User: What are the target and the starting binder?

Model: The target is the metal-binding protein SmbP from Nitrospirota: MRSYTLYILGISFSALLMAEGTQAGPLESTDHPHEESVSAVHEAEHEVDHAWEVYHRAALGGTVASPKLQAKIEEHLHQARTLITQAQEAADQGDTDQVERLVKQVRTHTIHAIEGSKESKQ

The starting design is a minibinder with two helices: MDERERRAARFFVARLEQLAERAEEAEESGSEEALEEVEQLAEMAPHDLKELLDMMEKRRARRQ

Structure prediction before any mutation:
Amino acid sequence: MRSYTLYILGISFSALLMAEGTQAGPLESTDHPHEESVSAVHEAEHEVDHAWEVYHRAALGGTVASPKLQAKIEEHLHQARTLITQAQEAADQGDTDQVERLVKQVRTHTIHAIEGSKESKQ
Amino acid sequence: MDERERRAARFFVARLEQLAERAEEAEESGSEEALEEVEQLAEMAPHDLKELLDMMEKRRARRQ
Repeated sequence: MRSYTLYILGISFSALLMAEGTQAGPLESTDHPHEESVSAVHEAEHEVDHAWEVYHRAALGGTVASPKLQAKIEEHLHQARTLITQAQEAADQGDTDQVERLVKQVRTHTIHAIEGSKESKQ
Repeated sequence: MDERERRAARFFVARLEQLAERAEEAEESGSEEALEEVEQLAEMAPHDLKELLDMMEKRRARRQ
């Protein structure tokens, strides 16, 4: 039973939206953290796309043939996609610290996926 | 269709071929290990398809 807690959070969320209009503070013309966050998310998304390409090439080339290894790599790639969605939402909310944390997590997953795509043969 | 999308489509076809081949091997061998691999491949295939379809939708949105 979580309903009265959700009511309180919902009310605070509405007040936050109203404050957002006045709390824009210094305009983006003096500091561009929002633009940096959007750019970081786009760059991280491009890295996820690249990691998928590396994996697809390795799998098609036979370097990554084991179903268990493929499942491990794909788990990282799907996690990275989920984290990109969360990072996009954080950027839309102006939460630049959360964007930075999420993008770092995305990179961890893409690195693991790329390295896993290279390691199937020793 | 761009190169990345074409590769993802090829990979999905390869997934289906891999699934069919492993299912045939599982039927021939009777091995539970082979059956588990078939189950793992069958679980991955819908997600591989989703990635491909998402690429196609993103491309079509850009062309509008």

The site is a mostly helical target surface between Glu45 and Arg81, mixing charged residues with nonpolar ones such as Trp52, Ala59, Leu60 and Pro67. All structures and binding changes here are computed predictions, not measurements.

User: What do the binder substitutions Arg7→Glu, Phe11→Leu and Glu51→Leu do?

Model: The modelled interface deteriorates sharply, leaving no reliable pose. In the starting design, Arg7 lies against target His56 and Arg57, Phe11 against Tyr55, His56, Ala59 and Leu60, and Glu51 forms a salt bridge with Arg81. Losing the ring or the bridge could outweigh any relief of arginine repulsion.

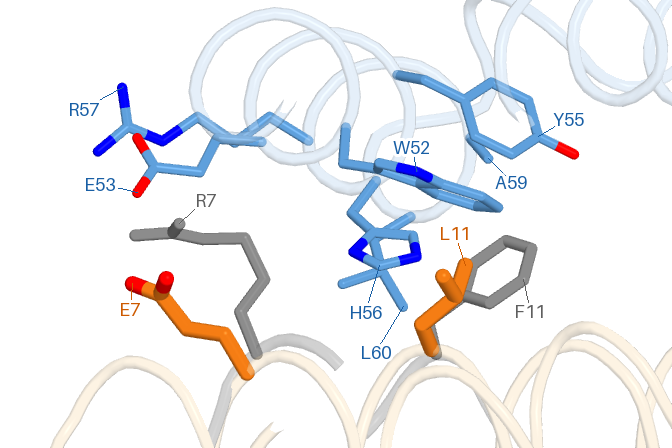
Phe11→Leu and Arg7→Glu overlaid on the starting pose near target His56 and Arg57, with old side chains gray, new ones orange and target residues blue. Throughout, dashed lines are the polar contacts of just the one model drawn; a bond that most other predictions lack is treated as absent in the text.

User: And Arg10→Glu, Phe11→Leu and Asp48→Asn?

Model: Predicted affinity is much lower, and placement is uncertain. Arg10 and Phe11 both cover target Leu60 at the start, while Asp48 sits near the similarly charged target Glu74. No single substitution can be blamed.

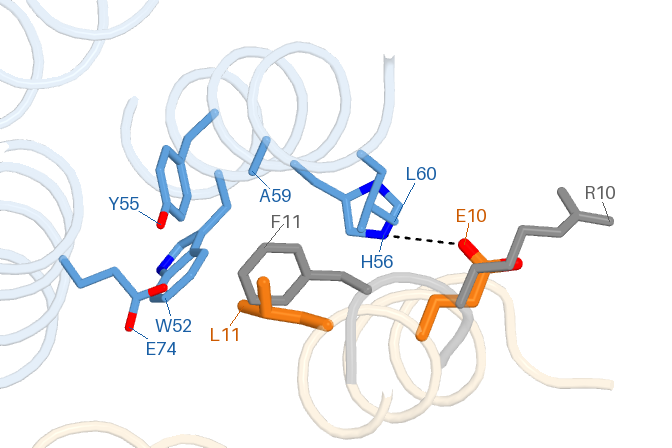
Phe11→Leu and Arg10→Glu near target His56 and Leu60.

User: What about Phe11→Ile, Gln40→Glu and Glu51→Asp?

Model: The calculation strongly disfavors them and finds no dependable pose. Isoleucine lacks the flat ring, and the shorter aspartate may not reach target Arg81. Gln40's hydrogen bond to the target Lys68 backbone is also at risk.

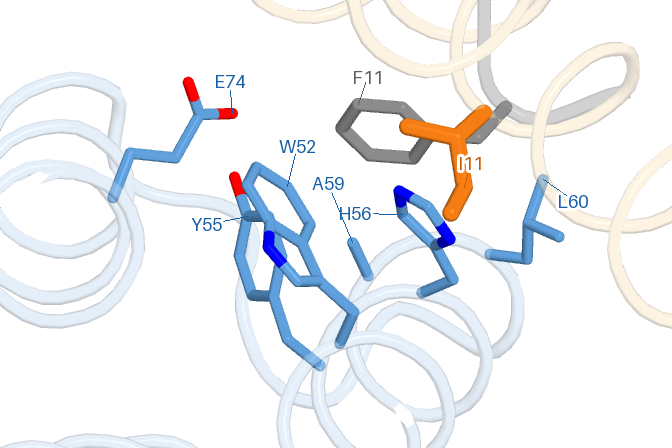
Phe11→Ile overlaid near target Tyr55 and His56.

User: How do Ala14→Met, Glu25→Arg and Asp48→Asn fare?

Model: The modelled interface improves, making this the incumbent, the best design so far. Ala14 only grazes target Leu60, whereas the longer Met14 rests on Ala59 and Leu60. Neutral Asn48 replaces repulsion from target Glu74 with a hydrogen bond. Both plausibly help, though neither is isolated, and position 25 makes no lasting contact. Binder Gln18 gains a hydrogen bond to target Gln70, while Phe11 loses target Leu60, and Gln40 and Met44 ease off target Pro67.

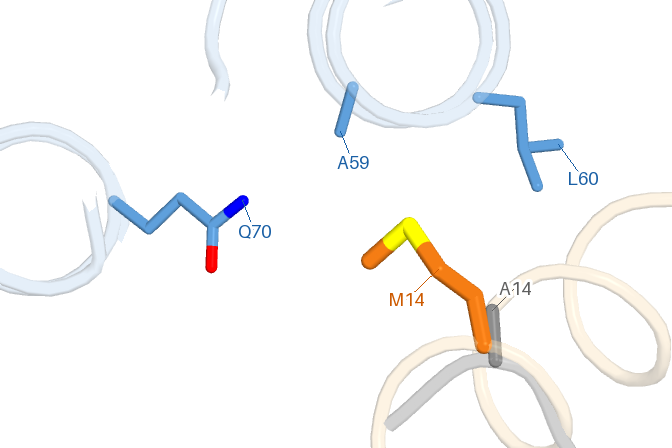
Ala14→Met beside target Ala59 and Leu60.

User: On that design, what about Arg7→Tyr, Arg15→Gln and Glu37→Ile?

Model: They are predicted to impair binding greatly. Tyr7 hydrogen-bonds to target Arg57 but gives up a salt bridge with Glu53. Gln15 hydrogen-bonds to target Gln70 and Glu74 without arginine's charge pairing, and Ile37 keeps target Pro67. The lost bridges may matter, as may Gln18's lost hydrogen bond.

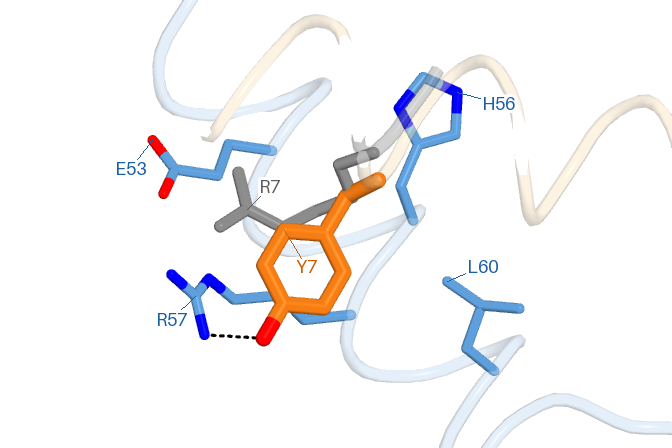
Arg7→Tyr near target Glu53, Arg57 and Leu60.

User: And Gln18→Thr, Gln40→Trp and Leu41→Tyr?

Model: This trial is far inferior by the score, with no trustworthy pose. Threonine may be too short for Gln18's bond to target Gln70, and large rings could crowd target Pro67, where Leu41 sits.

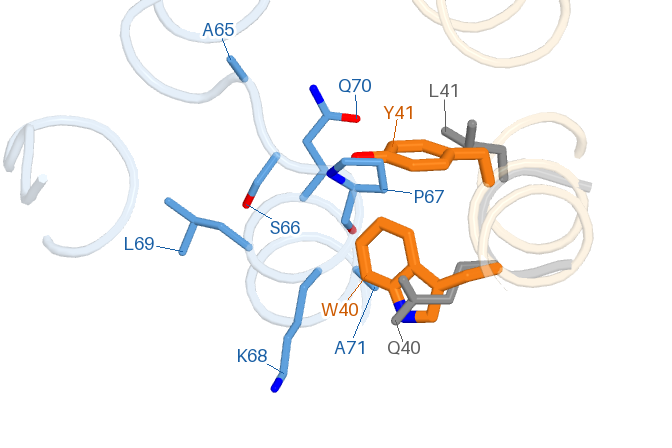
Gln40→Trp and Leu41→Tyr overlaid near target Pro67 and Lys68.

User: What happens with Ala8→Asn, Phe11→Trp and Glu37→Ala?

Model: Predicted affinity falls steeply, and the binder's position is unresolved. Ala8 brushes target His56 right beside Phe11, so enlarging both may overfill that space. Alanine at 37 offers target Pro67 less surface.

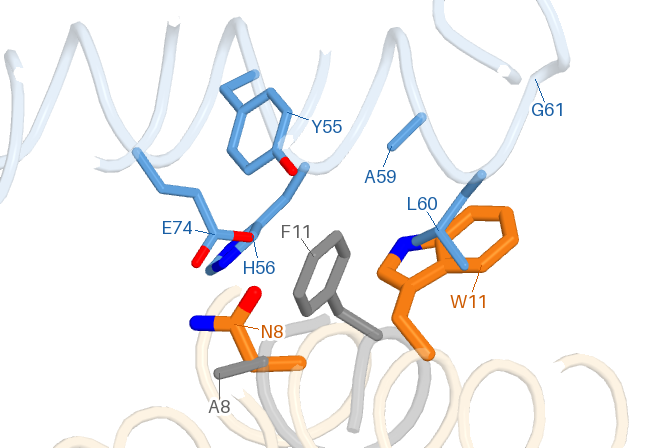
Phe11→Trp and Ala8→Asn overlaid near target His56 and Ala59.

User: How about His47→Leu, Asn48→Lys and Arg63→Gln?

Model: They are heavily disfavored by the calculation, which settles on no clear pose. The incumbent's His47 lies against target His78, and Asn48 bonds to Glu74, while Arg63 has no stable partner. Lysine might seem suited to that glutamate, but this combination offers no support.

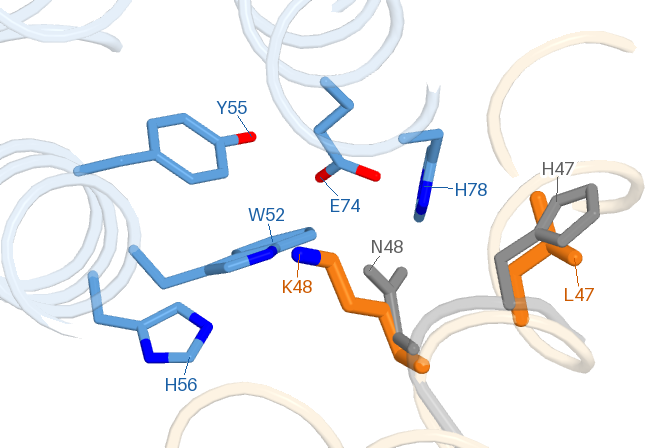
Asn48→Lys and His47→Leu overlaid near target Glu74 and His78.

User: And Met14→Phe, Gln40→Gly and Leu41→Lys?

Model: The modelled interface deteriorates badly, with no credible placement. A rigid ring may fit target Ala59 and Leu60 less well than methionine. Glycine tends to destabilize helices, and lysine brings charge to the nonpolar target Pro67.

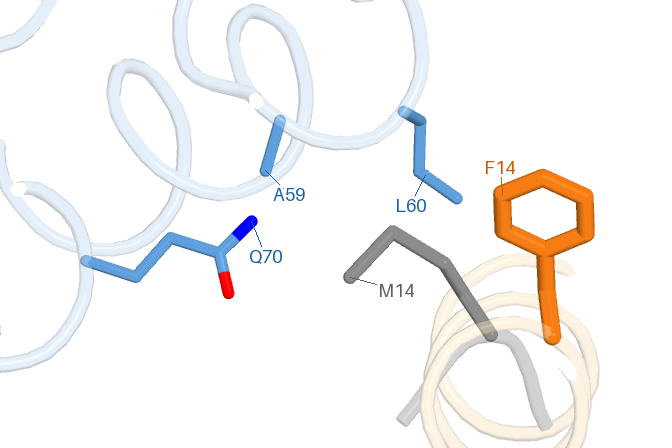
Met14→Phe overlaid beside target Ala59 and Leu60.

User: What do Arg4→Lys, Phe11→Tyr and Gln40→Glu give?

Model: Much lower predicted affinity. Tyr11 adds hydrogen bonds to target Tyr55 and Glu74, and Glu40 leans on Lys68. However, Lys4 lacks Arg4's salt bridge with target Glu53, Met14 loses target Ala59, and binder Lys58 nears the positive target Arg81. These costs may outweigh the gains.

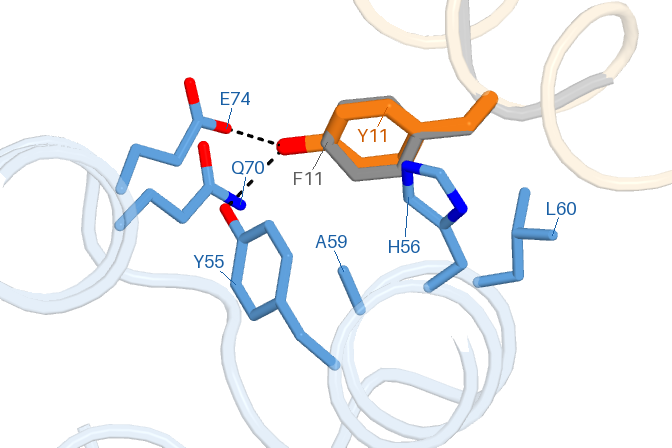
Phe11→Tyr near target Tyr55 and Glu74.

User: What about Glu37→Leu, Leu41→His and Glu51→Ala?

Model: The calculation disfavors them by a wide margin, and the pose is undetermined. Both Glu37 and Leu41 border target Pro67, which histidine may suit poorly. Alanine cannot reproduce Glu51's polar bonds to target Trp52 and Arg81.

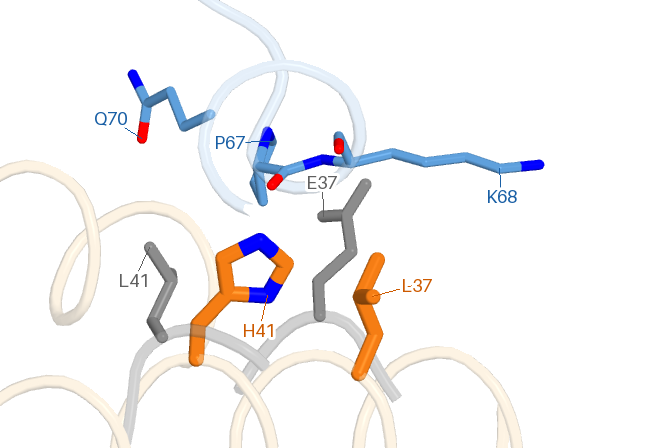
Leu41→His and Glu37→Leu overlaid near target Pro67.

User: And Arg4→Glu, Phe11→Tyr and Gln18→Asn?

Model: These are predicted to impair binding severely. The pose shifts: Glu4 loses target Glu53, Tyr11 retains only His56, and Arg7 leaves His56 and Arg57. Asn18 does bond to target Gln70 and the Ala59 backbone. Charge reversal beside an acidic patch may contribute to the movement.

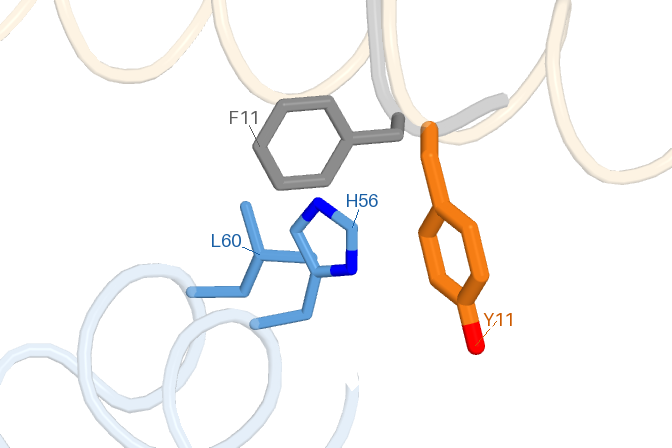
Phe11→Tyr near target His56 and Leu60.

User: How do Arg4→His, Arg15→Tyr and Arg62→Lys compare?

Model: They are far inferior by the score, and the binder docks differently. His4 meets target Trp52 and Arg81, while Tyr15 merely skims Leu60. The salt bridges to target Glu53 and Glu74 are gone, suggesting that they help orient the binder. Position 62 stays uninvolved.

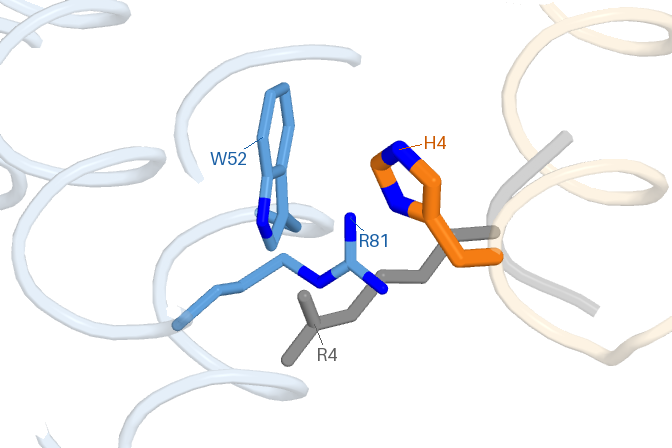
Arg4→His beside target Trp52 and Arg81.

User: What about Phe11→Tyr, Glu51→Gln and Arg62→Glu?

Model: Predicted affinity drops a long way. Tyr11 again bonds to target Tyr55 and Glu74. Gln51 still lies on target Trp52, but loses the hydrogen bond there and the Arg81 salt bridge. With position 62 making no steady contact, either those losses or the cost of burying tyrosine's hydroxyl could be responsible.

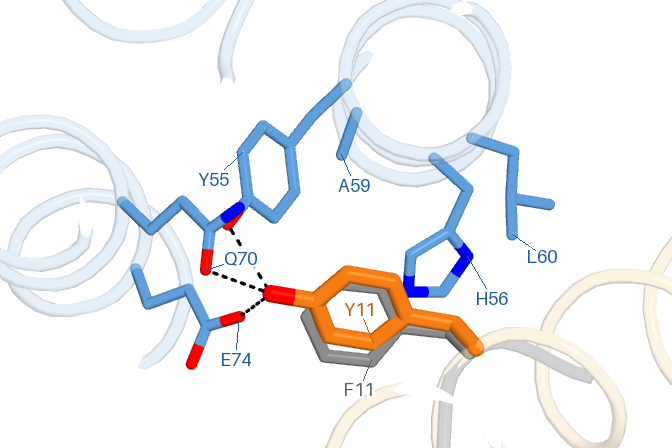
Phe11→Tyr among target Tyr55, His56 and Glu74.

User: And Met14→Ile, Gln40→Lys and Glu51→Ala?

Model: The modelled interface deteriorates markedly, with no convincing pose. Branched isoleucine may lack methionine's reach toward target Ala59, Lys40 could repel target Lys68, and Ala51 cannot pair with target Arg81.

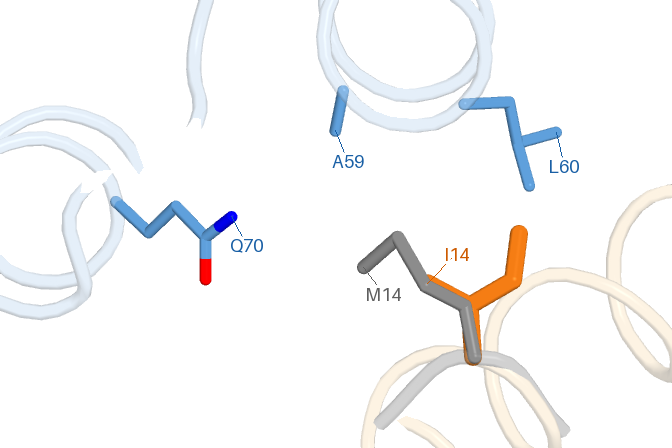
Met14→Ile overlaid near target Ala59 and Leu60.

User: What comes of Ala8→Asn, Arg15→Leu and Met44→Leu?

Model: They are strongly disfavored by the calculation, and no pose can be trusted. Leu15 cannot make arginine's polar bonds to target Gln70 and Glu74. Leu44 may not match Met44's spread across target Gln70, Ala71 and Glu74, and Asn8 could crowd target His56.

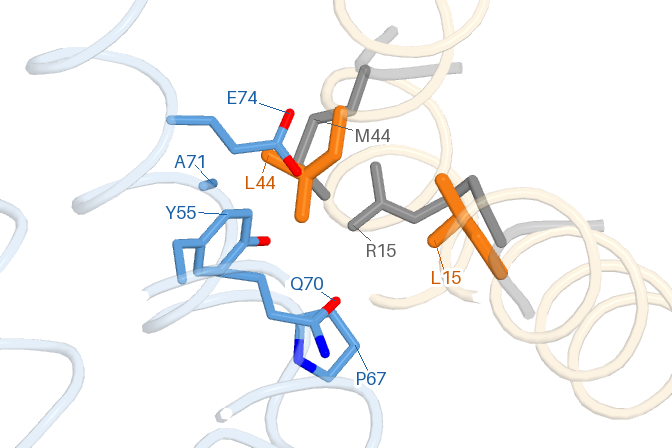
Met44→Leu and Arg15→Leu overlaid near target Gln70 and Glu74.

User: How about Glu3→Ala, Gln40→Ile and Met56→Arg?

Model: They are predicted to improve binding, and this becomes the incumbent. Where Gln40 makes only glancing contact, Ile40 nestles against target Pro67 and Lys68, plausibly because it suits the proline ring and lysine's hydrocarbon stem. Binder positions 3 and 56 have no steady contacts but could act indirectly. The gain comes despite binder Lys58 approaching target Arg81.

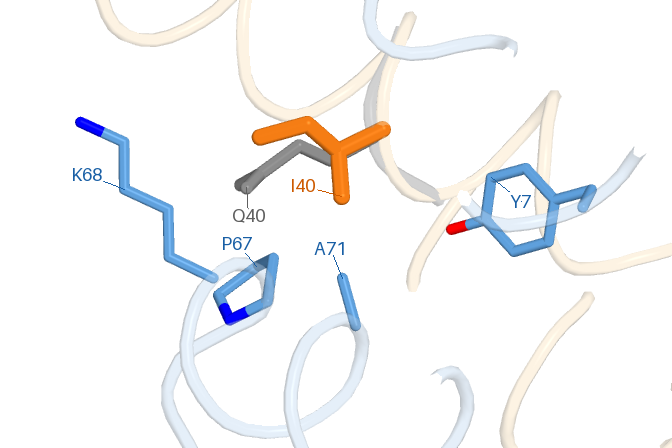
Gln40→Ile beside target Pro67 and Lys68.

User: From there, what do Phe11→Leu, Ser29→Thr and His47→Phe do?

Model: Predicted affinity is far lower. Leu11 keeps target His56 but loses Tyr55 and Ala59, and Arg7 stops resting on target Arg57. Phe47 retains target His78 and adds Ile8, while position 29 stays out of contact. The reduced coverage at 11 is a likely cause.

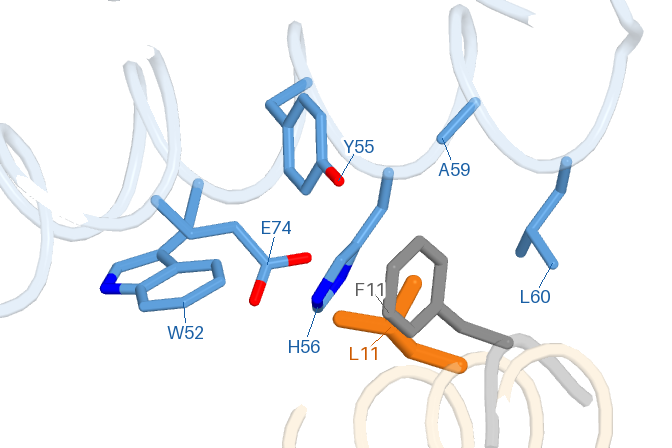
Phe11→Leu near target Tyr55, His56 and Ala59.

User: Which design is best overall?

Model: It combines Ala14→Met, Glu25→Arg and Asp48→Asn with Glu3→Ala, Gln40→Ile and Met56→Arg. It is far superior to the start by the score, with a confidently predicted interface.

Its sequence is: MDARERRAARFFVMRLEQLAERAERAEESGSEEALEEVEILAEMAPHNLKELLDMREKRRARRQ

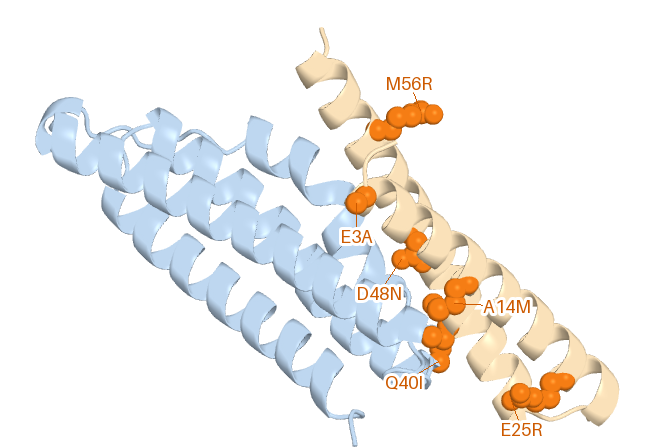
The final complex, with the target pale blue, the binder pale orange and changed side chains as orange spheres.

User: What does this target want from a binder?

Model: The predictions favor a nonpolar center: Phe11 on target Tyr55, His56 and Ala59, flexible Met14 on Ala59 and Leu60, Ile40 and Leu41 at Pro67, and Met44 across Gln70, Ala71 and Glu74.

Around it, they favor complementary polar groups: Arg4 near target Asp49 and Glu53, Arg15 and neutral Asn48 at Glu74, Gln18 at Gln70, and Glu51 at Trp52 and Arg81.

They argue against replacing Phe11, removing the charges at binder positions 4, 15 or 51, or putting bulky rings or charges at 40 and 41, even when new hydrogen bonds appear. Because substitutions always come in groups, each preference is an inference.